Substitutions in a minibinder against a mussel perlucin-like protein

This site asks one small binder to satisfy two kinds of surface. A helix on the target presents aromatic and aliphatic side chains, while the neighbouring loops mix exposed isoleucines with acidic groups, an arginine and glycine backbone. A binder must cover the nonpolar parts without leaving the polar ones short of partners. The target is a perlucin-like protein from Mytilus californianus, possibly a single domain of it, and the binder is a helical minibinder of 75 residues.

Target sequence: MFSSDALSWYLAESSCRGHGARLAEVTTKAQSDYLISMVKILKNGHEYWLGGRDDIIEGTWQWASSDRVFTYTAWGPSNPSNSGGNEDCLHLHDFGSDGIKWNDILCQRAMKFICEKQLDSDNSEIIG

Starting binder sequence: SEAIVKNMEKKGKQAAEMVKGSPELQKEIKEIVDEFKEIVKKLKKAGKDTIENVANALRPLHFRMQLLVSGYLMQ

Predicted starting complex, target first:
Amino acid sequence: MFSSDALSWYLAESSCRGHGARLAEVTTKAQSDYLISMVKILKNGHEYWLGGRDDIIEGTWQWASSDRVFTYTAWGPSNPSNSGGNEDCLHLHDFGSDGIKWNDILCQRAMKFICEKQLDSDNSEIIG
Amino acid sequence: SEAIVKNMEKKGKQAAEMVKGSPELQKEIKEIVDEFKEIVKKLKKAGKDTIENVANALRPLHFRMQLLVSGYLMQ
């Protein structure tokens, strides 16, 4: 789900949660490729918050809803900037010829965002 | 754990500067930081001040603090 509104990362996460969703957590290349293809098809801009941030406690990049430390990454050139003490959050950024990749930027900046909802056509009792 | 408390205090000062036009929001931010300090004190007294426990207690407070800043900046 792609927003039309631009909000800070914090307001964006709150907005997603208000719809029973979360900012998108991109943990595989296949998921990344899907989101990038949708970003290009929708013609709604290429800059979107994702659900990652530099954790204030551990100083490591973690997904906000799952609390998982990043393993898969798709950082653009020279990123993350890894500036200590700053409020840095993950977004998709258009690096021109390098393509749409991950960047970090001030979390209070307003940006469009992607919510993901784990919609299951089955009930929660069917596993695997 | 002292580093985590110092980092939260630093974040509180940064947030208070961002809302410098609102003494009310500066007070709310100070109260959030004070709440964090009380939680850490209670965890230390109980012998449960692991990085995981402190982080789990802190994240909602930090999120709440940053929402206050976001709401102010949006105006």

All structures and effects described here come from computation, not from experiment. In the starting model, the binder's third helix runs from target I56 and I57 to target Y10, L11 and Q108, and its first helix reaches the loop around target G85. Each mutant is built on, and compared with, the best design so far, called the incumbent. Substitutions always refer to the binder.

1. Following K11W and I51L, predicted binding is greatly reduced. In the starting design, binder K11 on the first helix forms a salt bridge with target E87 and a hydrogen bond to the backbone of target G85, while binder I51 only grazes target I57 and E58. The mutant has no reliably modelled placement. Losing the lysine's charge beside an acidic loop is a plausible cause, though I51L is not tested separately.

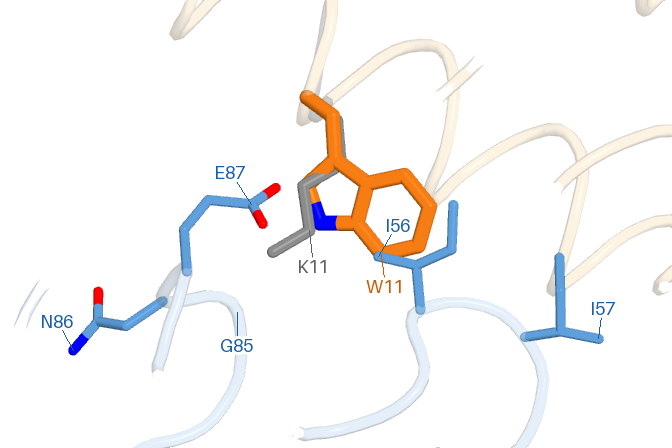
K11W near target G85, N86 and E87, with the old side chain in gray, the new one in orange and target residues in blue. In every panel, a dashed line is a polar contact in that particular model; the discussion ignores those that don't recur across predictions.

2. Engineered into the incumbent, R59K tightens predicted binding. Binder R59, on the third helix, pairs with target D55 but lies close to the like charge of target R53. The lysine instead rests against target I56 and pairs with target D67, which may relieve that repulsion. Elsewhere, binder K11 trades target E87 for D88, binder N7 and K10 gain hydrogen bonds to the backbone of target D55 and G84, respectively, and binder L58 leaves target I57. R59K is carried forward.

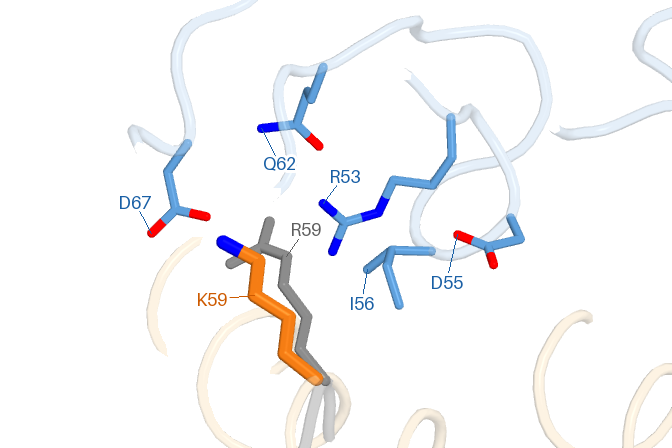
R59K among target R53, D55, I56 and D67.

3. L58K with F63L is expected to make the binder superior to the incumbent. Binder L58 simply lies against target I56, whereas K58 keeps that contact and adds hydrogen bonds to the backbone of target D55 and I56. Binder L63 still meets target Y10 but gives up the phenylalanine's contact with target E13, and binder N7 loses its bond to target D55. The new backbone bonds may explain the gain, although the substitutions are not separated. Both are carried forward.

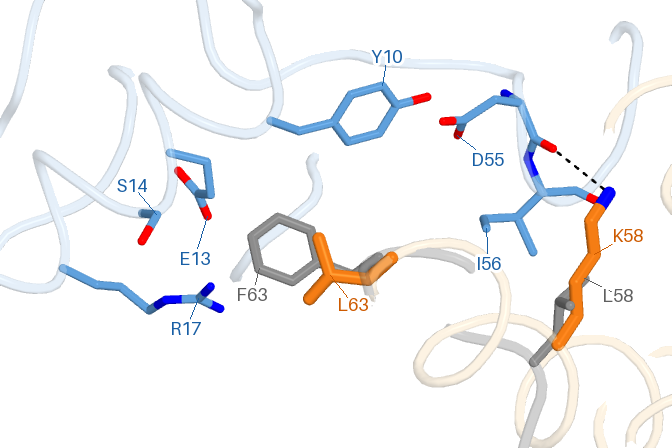
L58K and F63L with target Y10, E13, D55 and I56.

4. The K10I/L67K mutant's predicted grip on the target is far looser than before. In the incumbent, binder K10 only brushes target G85, while binder L67 sits against target Y10 and L11. No credible complex emerges for the mutant. Placing a charge on that nonpolar patch is probably costly, but a contribution from K10I cannot be excluded.

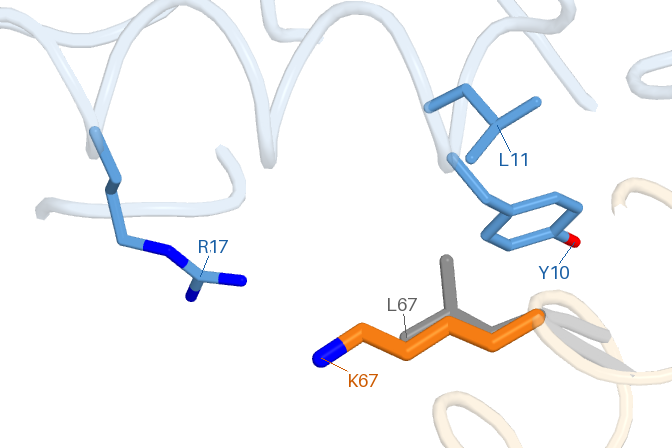
L67K beside target Y10, L11 and R17.

5. Relative to the incumbent, K58L with H62N sharply reduces predicted binding. Binder L58 retains contact with target I56 but cannot make the lysine's hydrogen bonds to the loop backbone. Binder H62 hydrogen-bonds to target Y10 and D55 and lies against D55 and I56. The smaller asparagine keeps the D55 bond and the I56 contact but loses the rest. Both changes thin the polar network around this loop, so either may be responsible.

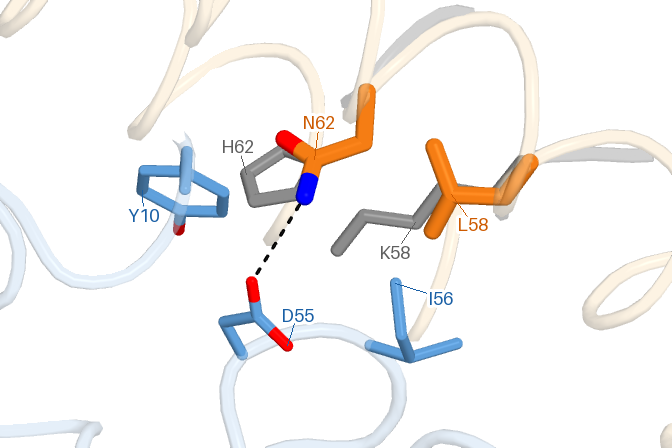
K58L and H62N with target Y10, D55 and I56.

6. With K11V and Q14L, computed affinity is much worsened. Both positions lie on the first helix, where binder K11 engages target D88 and the backbone of G85, and binder Q14 hydrogen-bonds to target N86. Valine and leucine side chains can supply none of these interactions, and the mutant's position on the target is unresolved. As in mutant 1, the result suggests that this loop needs polar partners.

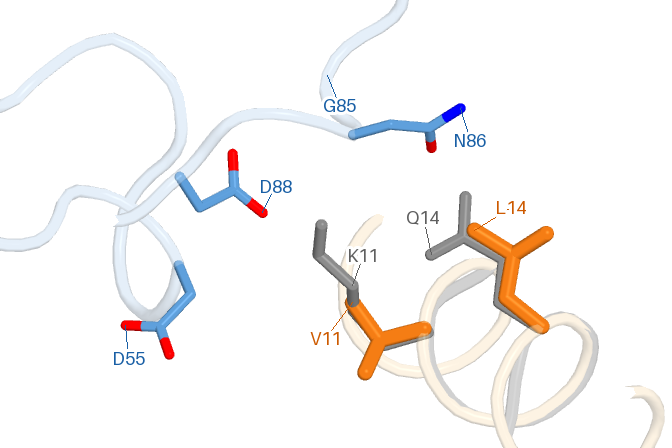
K11V and Q14L near target G85, N86 and D88.

7. Following K59V and S70T, modelled binding is greatly reduced. Valine cannot maintain the salt bridge from binder K59 to target D67. Binder S70 fits against target L11 while hydrogen-bonding to target S8 and Q108, and threonine retains the hydroxyl but adds a methyl group that might crowd this spot. Without a dependable model of the complex, the two effects cannot be told apart.

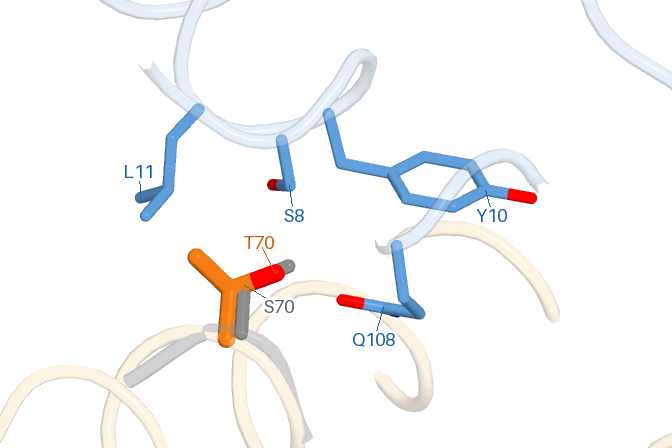
S70T among target S8, Y10, L11 and Q108.

8. Engineered into the incumbent alone, K59E severely loosens predicted binding. The lysine it replaces lies along target I56 and pairs with target D67, and the mutant finds no convincing binding arrangement. Here the loss belongs to one position. Reversing the charge presumably turns attraction to target D67 into repulsion, for which nearby target R53 does not appear to compensate.

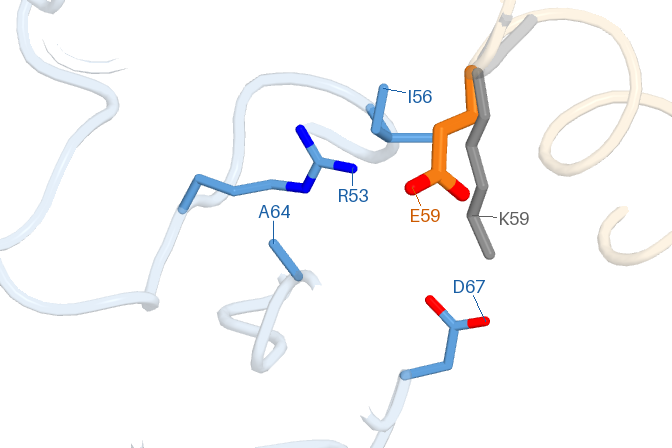
K59E near target R53, I56 and D67.

9. Q14V with A55E is expected to make the binder far inferior to the incumbent. Valine removes the amide through which binder Q14 bonds to target N86. On the third helix, glutamate replaces the small binder A55, which sits against target I57, and brings bulk and negative charge to an already acidic loop. Either change could explain why the mutant cannot be placed with any certainty.

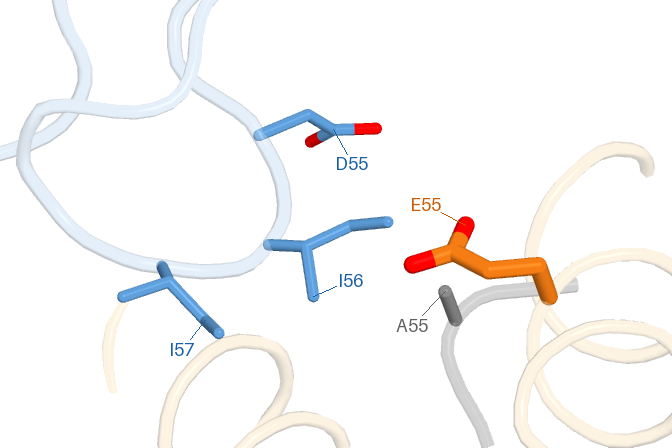
A55E beside target D55, I56 and I57.

10. The K10R/S70D mutant's predicted grip is far looser than before. K10R preserves the charge at a binder position that only skims target G85. S70D exchanges a hydroxyl bonded to target S8 and Q108 for a carboxylate next to target L11. No reliable complex is obtained. The aspartate is the more drastic chemical change and the likelier cause, but it is not isolated.

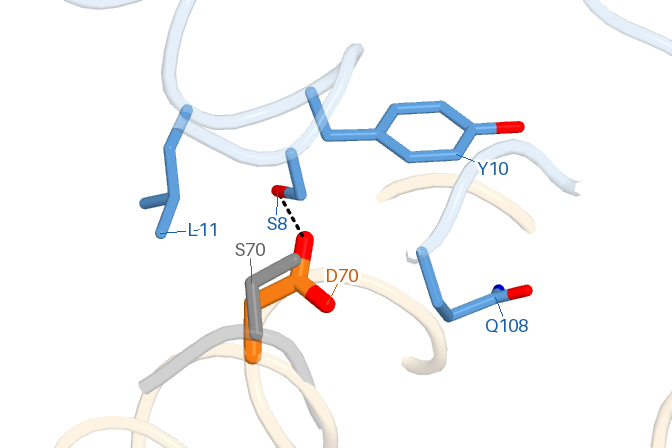
S70D among target S8, Y10, L11 and Q108.

11. Relative to the incumbent, M18R with Q66D sharply reduces computed binding. Binder M18 on the first helix contacts target L106 and Q108. Binder Q66 on the third lies against target Y10 and hydrogen-bonds with target Q108, including through backbone. The mutant's binding geometry is undetermined. Aspartate is shorter than glutamine and lacks its donor group, while arginine brings charge toward a leucine, so both may disturb this region.

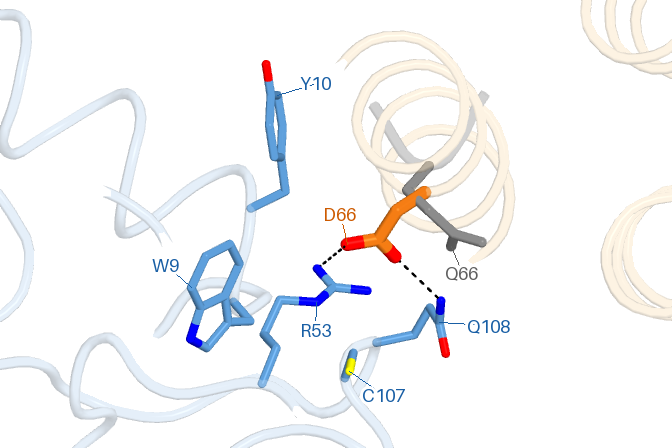
Q66D near target W9, Y10 and Q108.

12. With K42E and M74Q, predicted affinity is essentially maintained. Binder position 42, on the second helix, makes no lasting target contact with either charge. Near the binder's C terminus, M74 rests on target L11, whereas glutamine only grazes target L7 and L11. This peripheral contact apparently contributes little. Neither substitution is carried forward.

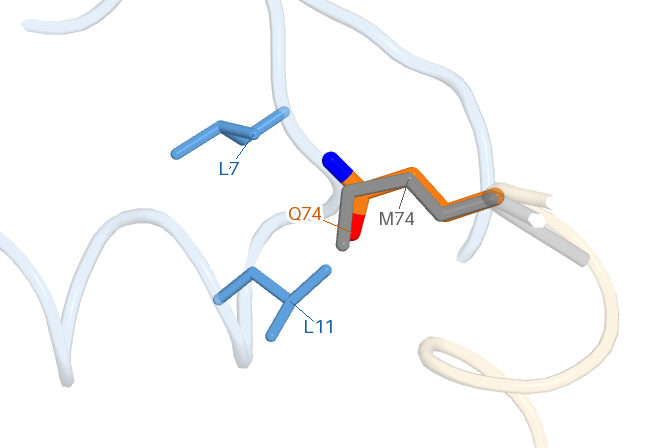
M74Q beside target L7 and L11.

13. Following K10R and V69E, predicted binding is greatly reduced. Binder K10 has only a glancing contact with target G85, while binder V69 presses against target Q108. The mutant yields no trustworthy placement, possibly because a carboxylate is poorly accommodated where the valine sits. However, K10R is also present in mutant 10, so a penalty from the arginine remains possible in both.

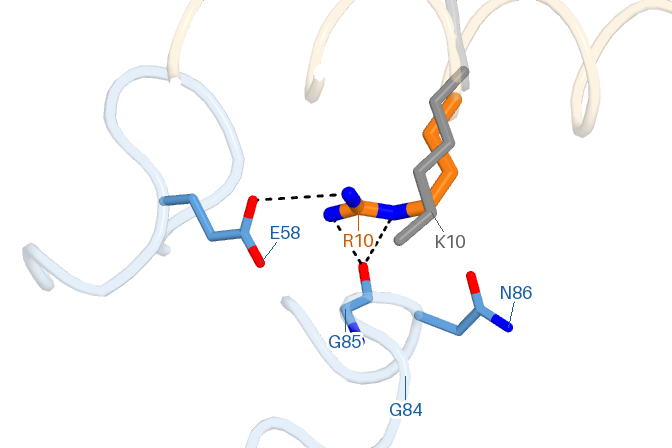
K10R near target G84, G85 and N86.

14. Engineered into the incumbent, L63F and G71K tighten modelled binding. Binder L63 contacts only target Y10, and the restored phenylalanine reaches target E13 as well. Binder G71 has no persistent contact, and the lysine just brushes target L11. The broader aromatic surface may help, as may replacing a flexible glycine within the third helix, but neither is tested alone. Both substitutions are carried forward.

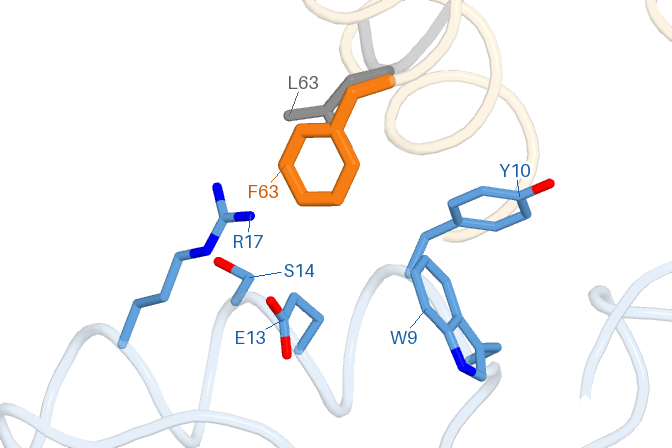
L63F with target W9, Y10, E13 and R17.

15. V69S is expected to make the binder inferior to the incumbent. Serine replaces the valine's packing against target Q108 with a hydrogen bond to the same residue, and binder K71 settles onto target L11. These new contacts do not make up the difference. Nonpolar coverage of target Q108 seems worth more here than an added polar bond, a reading consistent with mutant 13.

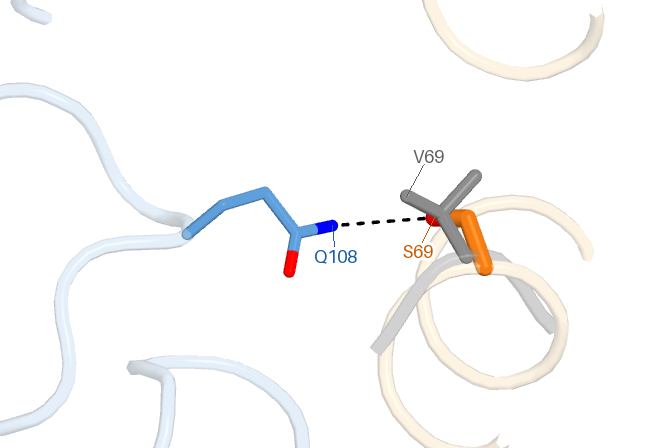
V69S beside target Q108.

16. The K59S/H62I mutant's predicted grip is far looser than before. Binder S59 hydrogen-bonds to target R53 but abandons target I56 and the salt bridge to D67. Binder I62 still touches target D55, yet loses the histidine's hydrogen bond to it and its contact with target I56. Binder F63 gains contact with target W9, while binder N7 loses a bond to target E58. The weakened hold on the acidic loop probably dominates, though its cause cannot be assigned to one substitution.

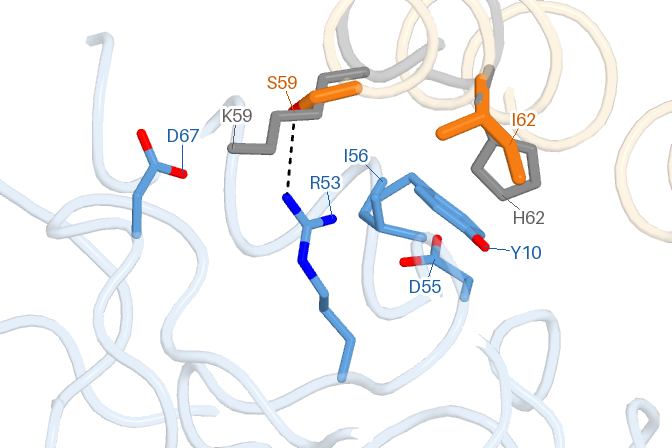
K59S and H62I with target R53, D55, I56 and D67.

17. Relative to the incumbent, K59I with F63Y reduces predicted binding. Isoleucine preserves the lysine's contact with target I56 but not its salt bridge to target D67. Binder Y63 keeps contact with target E13 while shifting from target Y10 to W9. Either loss could matter. Retained coverage of target I56 may be why the decline is milder than in mutant 16, although the accompanying substitutions differ.

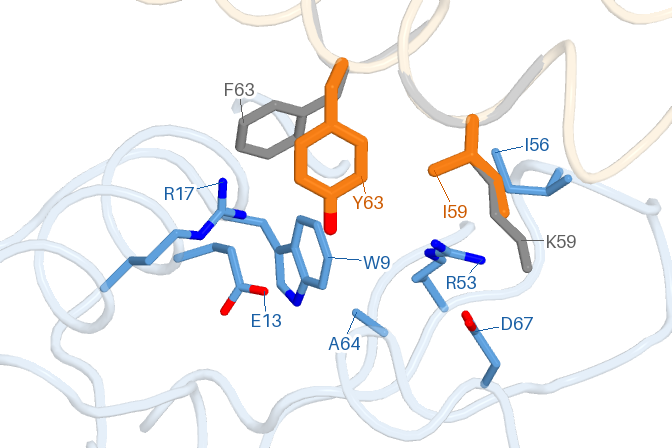
K59I and F63Y with target W9, E13, I56 and D67.

The best design overall is mutant 14, which carries L58K, R59K and G71K, with F63 back as it began. Its predicted binding is far better than that of the starting design, and its interface is modelled with confidence.

Final binder sequence: SEAIVKNMEKKGKQAAEMVKGSPELQKEIKEIVDEFKEIVKKLKKAGKDTIENVANAKKPLHFRMQLLVSKYLMQ

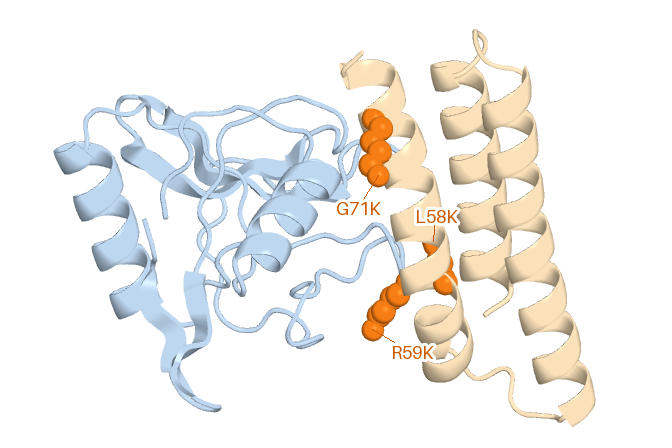
The whole final complex, with the target in pale blue, the binder in pale orange and side chains that differ from the start as orange spheres.

At the target's acidic loops, the predictions favor lysines and hydrogen-bond donors. Binder K59 spans target I56 to reach D67, K58 bonds to the backbone of target D55 and I56, and H62 engages both of those residues. On the first helix, binder K11 and Q14 meet target D88 and N86. Nonpolar contacts complete the interface, with small binder A55 at target I57, F63 and L67 over target Y10, and V69 against target Q108. Neutral polar binder Q66 and S70 also hold target Q108, while positions 42 and 74 appear tolerant.

The clearest things to avoid, each tested alone, are glutamate at binder position 59 and serine at 69, with lysine also preferred over arginine at 59. Paired substitutions argue more tentatively against nonpolar residues at binder positions 11, 14, 58, 59 and 62, and against charges at 55, 66, 67, 69 and 70.